Designing a minibinder against the putative epimerase LsrE

A loop phenylalanine marks the binding site on LsrE, a putative epimerase from Gammaproteobacteria. Near it lie an arginine, a helical tyrosine and a β-strand that pairs with the third strand of a 74-residue minibinder. All structures here are models, and every effect on binding is predicted from them rather than measured.

Target sequence: MQLSAPGWIFIHAESVQNPSEILADIRAIGAKAGLALNPATPLLPYRYLALQLDALMIMTSEPDGRGQQFIATMCEKVSQSREHFPAAECWADGGITLRAARLLAAAGAQHLVIGRALFTTANYDVTLSQFTVL

Starting binder: MRFRAERSDFEVSFVRDLATGRPSLLLHNPERNLPIYIADDGPGFRIEQLSPDEIVLTFTRPDGRTAEIRFRRV

In silico complex, binder last:
């Protein structure tokens, strides 16, 4: 996900052989460089990139198009990011309900992405209001 | 630019994904350091800016009916 300029540009770790060059290119155009990791992808092997990363996106649901189910053990990966990548901002995306948001915030997530799954509830306006007070 | 939902106390900023052009809403609480992004992520869920002063989030409810949340500039 890339937001308005200056923005964040994320590449998926699983989609590239040499992320270092692409991360540098992202920074060269004035954007913040991010790396996104699917649930099965371990974070710690990417520590060699710690100074090249402005952000880590911890995917908290499976990337199979059917998975909007939050994987709570990804909170451990969020905690790892705070310990080993303190200069990178931690993003989380995937199946984030209000309960998941509280768990991710407690683990140290700094940005949360929610999608339409939040709006499948009967009380979505109450739920959205509760997110503003996290 | 800040917007507020018609029926709640939360306020949002409209942002746009530079790579795809798809919009997002940033839930804003300046006293909390936890930005929350509502992202357009598929069919039956759309974020549109209708005018400089109005944003609409349109989505499909569990019962299949269409619903809207309107955000007005503050």
């Amino acid at each position: 996900m890339q937001l308005s300029a200056p923005g964040w540009i994320f590449i998926h770790a699983e989609s590239v052989q040499n992320p270092s060059e692409i991360l540098a290119d992202i920074r060269a155009i004035g954007a913040k460089a991010g790396l996104a990791l699917n649930p099965a992808t371990p974070l710690l092997p990417y520590r060699y990139l710690a100074l090249q990363l402005d952000a880590l996106m911890i995917m908290t649901s499976e990337p199979d198009g059917r998975g909007q189910q939050f994987i709570a053990t990804m909170c451990e990966k969020v905690s790892q990011s705070r310990e080993h990548f303190p200069a990178a901002e931690c993003w989380a995306d995937g199946g984030i309900t209000l309960r998941a948001a509280r768990l991710l915030a407690a683990a140290g997530a700094q940005h949360l992405v929610i999608g339409r799954a939040l709006f499948t509830t009967a009380n979505y306006d109450v739920t959205l209001s509760q997110f503003t007070v996290l | 630019m800040r917007f507020r939902a018609e029926r709640s106390d939360f306020e949002v900023s409209f942002v746009r994904d530079l790579a795809t052009g798809r919009p997002s809403l940033l839930l804003h609480n300046p006293e909390r350091n936890l930005p929350i992004y509502i992202a357009d992520d598929g069919p039956g869920f759309r974020i549109e800016q209708l005018s400089p002063d109005e944003i609409v989030l349109t989505f499909t409810r569990p019962d299949g009916r269409t619903a809207e949340i309107r955000f007005r500039r503050v």

Each mutant is compared with the parent sequence, meaning the best design up to that point.

1. I36M/I38V is predicted to weaken binding. Both isoleucines sit on the binder's third strand, I36 against target L112, I114 and F131, and I38 against target I114, F119 and L128. The mutant cannot be placed reliably on the target. Flexible methionine and shorter valine may fill this hydrophobic surface less well, though their effects cannot be separated.

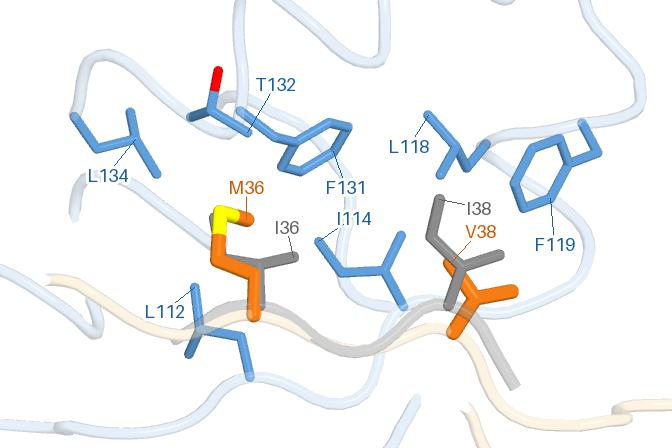
I36M/I38V near target L112, I114, F119 and F131, with old side chains gray, new ones orange and target residues blue. In every panel, a dashed line is a polar contact in that particular model; the text counts only contacts that most of the models share.

2. F59R scores below the parent sequence. From the binder's fifth strand, F59 rests against target F119 and Y124, whereas the arginine mutant has no convincing bound position. A charged group is probably a poor substitute for a ring in this aromatic cluster.

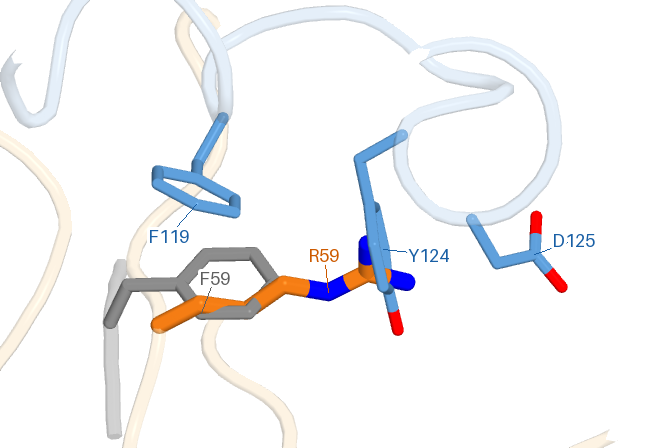
F59R overlaid on the parent's pose, beside target F119, Y124 and D125.

3. D41E is computed to be favorable and is carried forward. The binder's loop aspartate already touches target G115 and R116, forming a salt bridge with the arginine and a hydrogen bond to its backbone. Glutamate keeps these and adds a hydrogen bond from its own backbone to that arginine, although binder Y37 loses contact with target V113. The extra methylene may let the loop settle more comfortably around the charge pair.

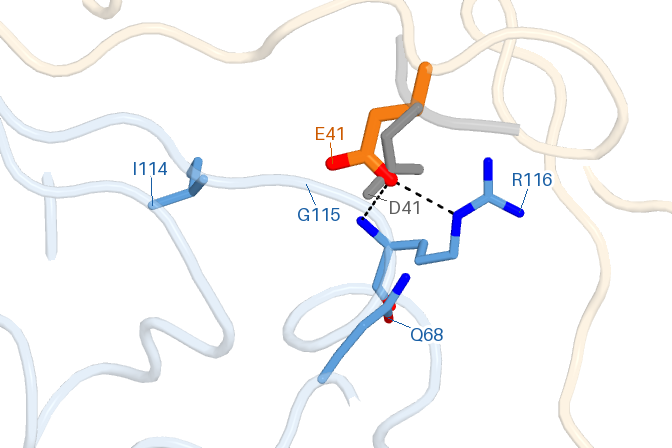
D41E with target Q68, G115 and R116.

4. R32M/E41L is predicted to weaken binding greatly. In the parent sequence, loop residue R32 lies against target L134 and hydrogen-bonds to its backbone, while binder E41 pairs with target R116. Nonpolar side chains cannot supply those polar interactions, which may be why no dependable complex emerges. Either substitution could be responsible.

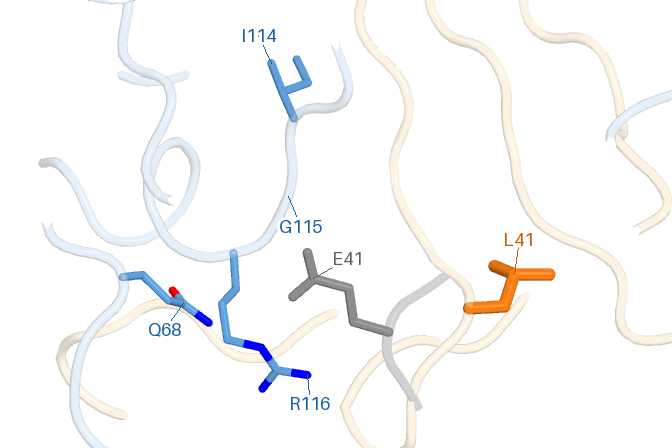
E41L superimposed on the parent's pose, near target G115 and R116.

5. P35K scores far above the parent sequence and is kept. This third-strand position retains its contact with target H111 and its backbone pairing with target L112, and now also pairs with target Q110. Elsewhere, binder F10 gains contact with target T132. The likely benefit lies in the main chain: proline lacks an amide hydrogen, so replacing it can extend the hydrogen bonding between the strands. No salt bridge appears for the lysine.

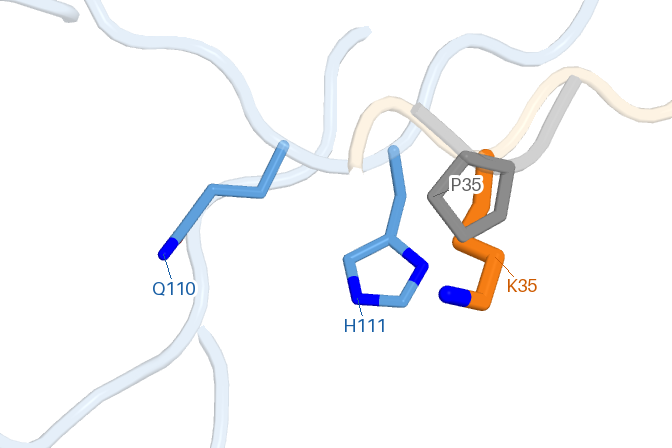
P35K alongside target Q110 and H111.

6. Y37H/A39I scores about level with the parent sequence and is not adopted. On the third strand, histidine preserves tyrosine's packing with target W91 and hydrogen bond to target H111, but no longer packs against the latter. Isoleucine adds contact with target V113, and the backbone pairing survives at both positions. Small gains and losses, here and elsewhere, may cancel.

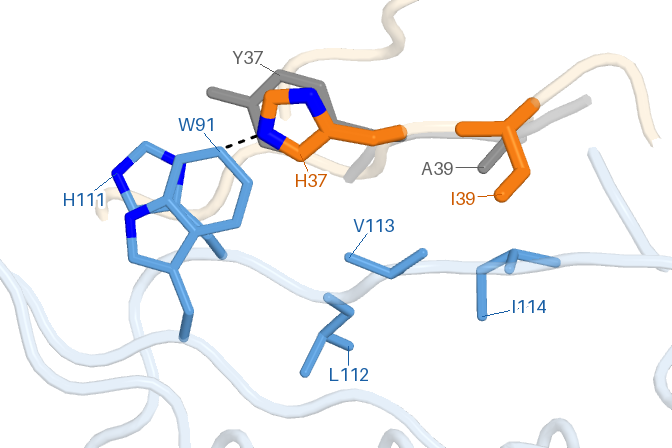
Y37H/A39I with target W91, H111 and V113.

7. L34T/A39E is computed to be strongly unfavorable. At the start of the third strand, L34 touches target Q110, L112 and L134, of which threonine reaches only L112. Farther along, glutamate keeps alanine's backbone pairing and touches target V113, but brings its negative charge close to target D93. Lost packing and charge repulsion are both plausible causes.

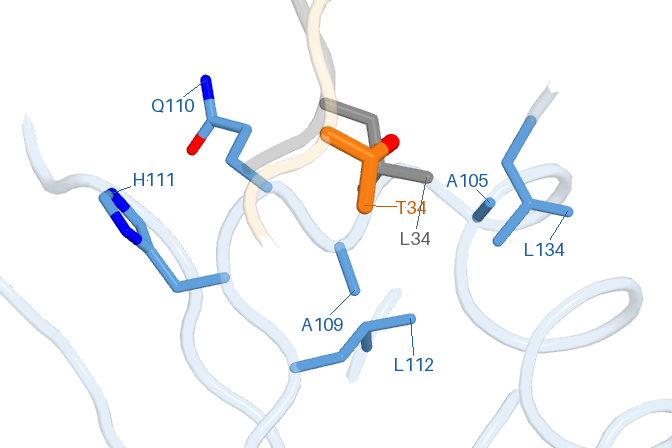
L34T among target Q110, L112 and L134.

8. F59R, now in a binder carrying K35 and E41, is predicted to weaken binding sharply. The ring that meets target F119 and Y124 is gone, and the binder's placement becomes uncertain. The added backbone bonds elsewhere apparently cannot compensate.

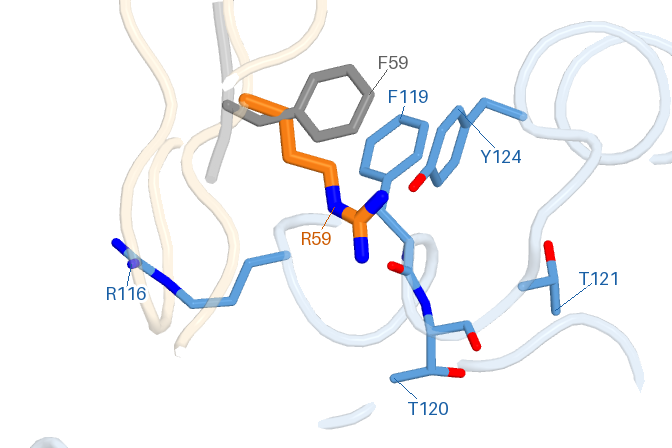
F59R laid onto the parent's pose, near target R116, F119 and Y124.

9. D9P/R32E scores far below the parent sequence. Both positions are in binder loops: D9 has no persistent target partner, while R32 hydrogen-bonds to the backbone of target V133 and L134. The mutant yields no trustworthy complex. Glutamate's side chain cannot donate such bonds, but proline might also distort its own loop, so the cause remains open.

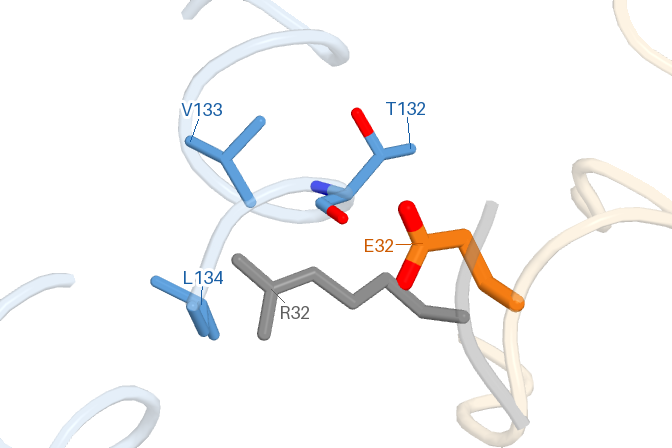
R32E beside target T132, V133 and L134.

10. E6P/R7S is predicted to strengthen binding, and both substitutions join the parent sequence. In this binder loop, E6 has no lasting target contact and R7 only grazes target D125. Neither replacement engages the target steadily, though binder N29 gains a hydrogen bond to the backbone of target F131. Local contacts do not explain the gain; a stiffer loop is one possibility.

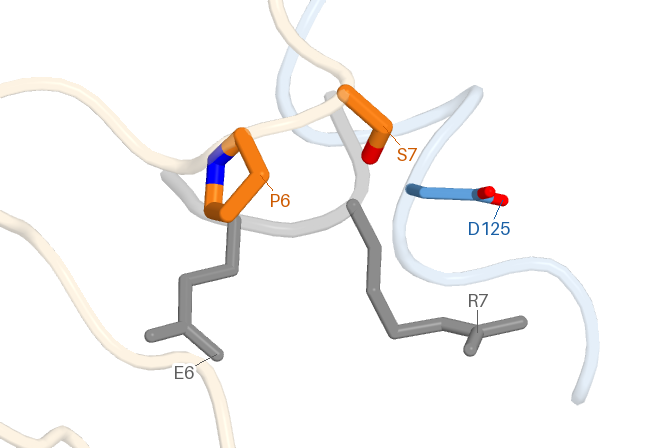
E6P/R7S with target D125.

11. F59R is computed to be highly unfavorable in this new background. Here the arginine can be placed, lying against target F119 and Y124 as phenylalanine does and adding a hydrogen bond to the F119 backbone. However, binder L57 loses target F119, and binder A19 loses target I9. The new bond seems too little to repay putting a charge among the rings.

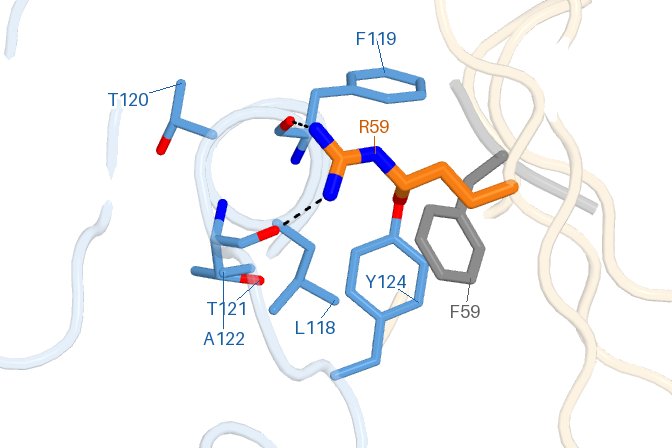
F59R with target F119, T120 and Y124.

12. V15Y scores below the parent sequence. The first-strand valine only brushes target L3, whereas tyrosine reaches target A5 and P6. Binder L34 gains contact with target L134, but binder F10, N29 and I38 lose their interactions with target S129, F131 and L118, respectively. Accommodating a large ring at the periphery may disturb the rest of the interface.

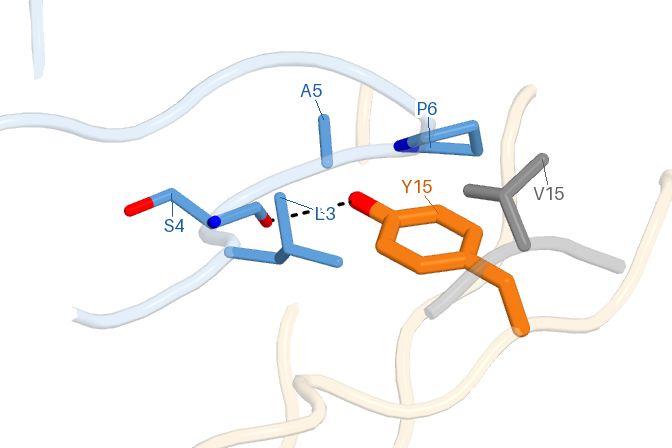
V15Y next to target L3, A5 and P6.

13. L57N is predicted to weaken binding. Leucine on the fifth strand packs against target F119, while asparagine instead touches and hydrogen-bonds to target Y124. Other contacts lapse too, including that of binder F45 with target G115. Nonpolar cover for the target phenylalanine appears more valuable than the new polar bond.

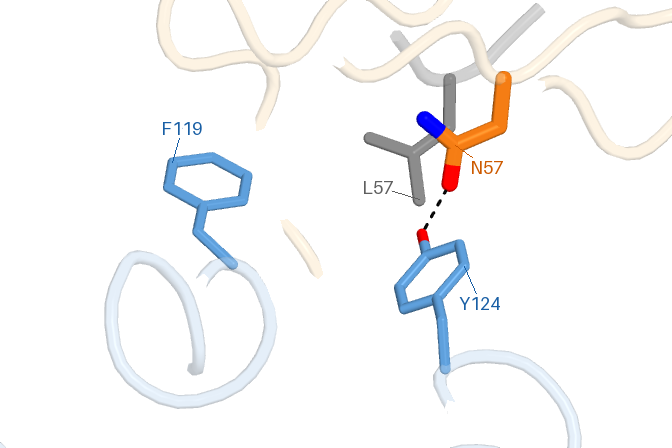
L57N with target F119 and Y124.

14. V15Y/F45I is computed to be unfavorable. Tyrosine again reaches target A5 and P6. On the fourth strand, isoleucine keeps phenylalanine's contacts with target G115 and F119 but loses target R116. The binder also shifts, changing its contacts near the target's N-terminus. A flat ring may suit the arginine better, but V15Y is unfavorable alone, so the share of F45I is unclear.

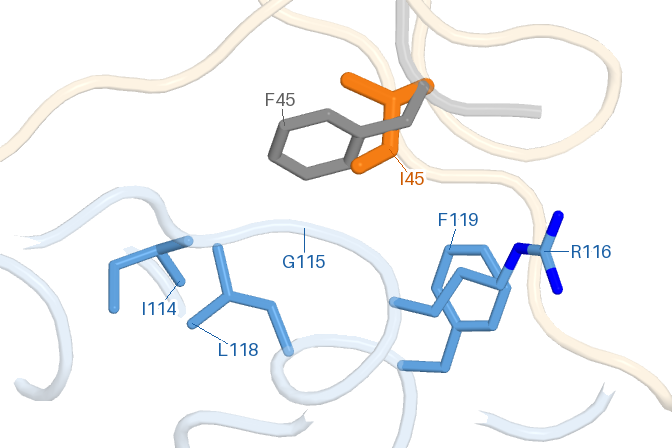
F45I near target G115, R116 and F119.

15. F59I scores below the parent sequence. Isoleucine still reaches target F119 and Y124, but neighboring binder L57 loses target F119. Binder I38 trades target L118 for I114 and L128, and binder S7 gains a hydrogen bond to target D125. Hydrophobicity alone seems insufficient at position 59, where the ring's size and shape probably matter too.

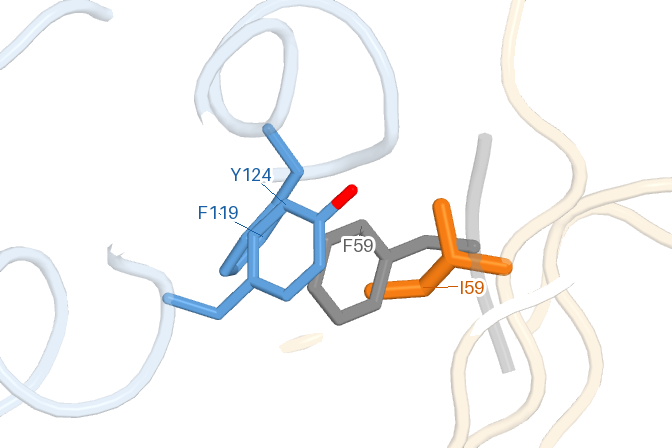
F59I beside target F119 and Y124.

16. F59R/R61L is predicted to weaken binding severely. Of these fifth-strand residues, F59 contacts target F119 and Y124, while R61 has no stable target partner. The mutant has no well-defined binding mode. Since F59R is unfavorable by itself, it could account for the loss, and R61L offers no evident rescue.

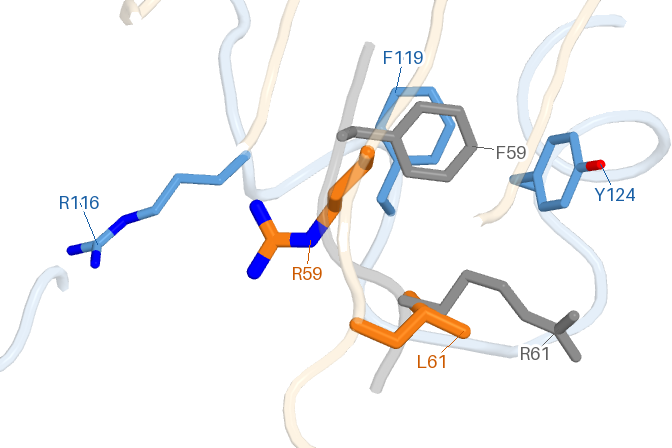
F59R/R61L with target R116, F119 and Y124.

The best design overall is mutant 10, which carries E6P/R7S/P35K/D41E. It scores far above the starting binder, and its interface is modelled with confidence.

Final binder: MRFRAPSSDFEVSFVRDLATGRPSLLLHNPERNLKIYIADEGPGFRIEQLSPDEIVLTFTRPDGRTAEIRFRRV

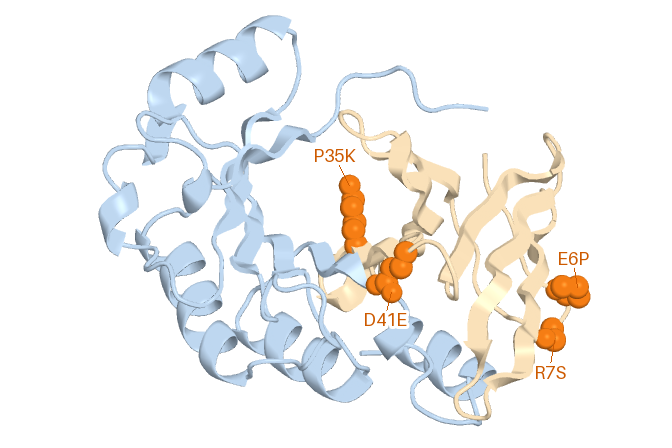
The final complex, with the target pale blue, the binder pale orange and side chains that differ from the start as orange spheres.

The predictions favor a binder whose third strand pairs with the backbone of target Q110, L112 and I114, with an amide hydrogen available at binder position 35, as lysine provides. Along that strand, binder L34, I36 and I38 supply hydrophobic packing, and Y37 offers a hydrogen-bonding ring to target W91 and H111. Histidine at 37 and isoleucine at 39 are tolerated together.

Around target F119 and Y124, the models prefer phenylalanine at binder position 59 and leucine at 57. Target R116 is better served by glutamate than aspartate at binder position 41, with binder F45 alongside. Binder R32 at the target's C-terminus and the P6/S7 loop also look worth keeping, though the evidence comes from paired substitutions. The predictions argue against charged or polar replacements in the aromatic cluster, a bulky ring at binder position 15 and, less certainly, an acid facing target D93.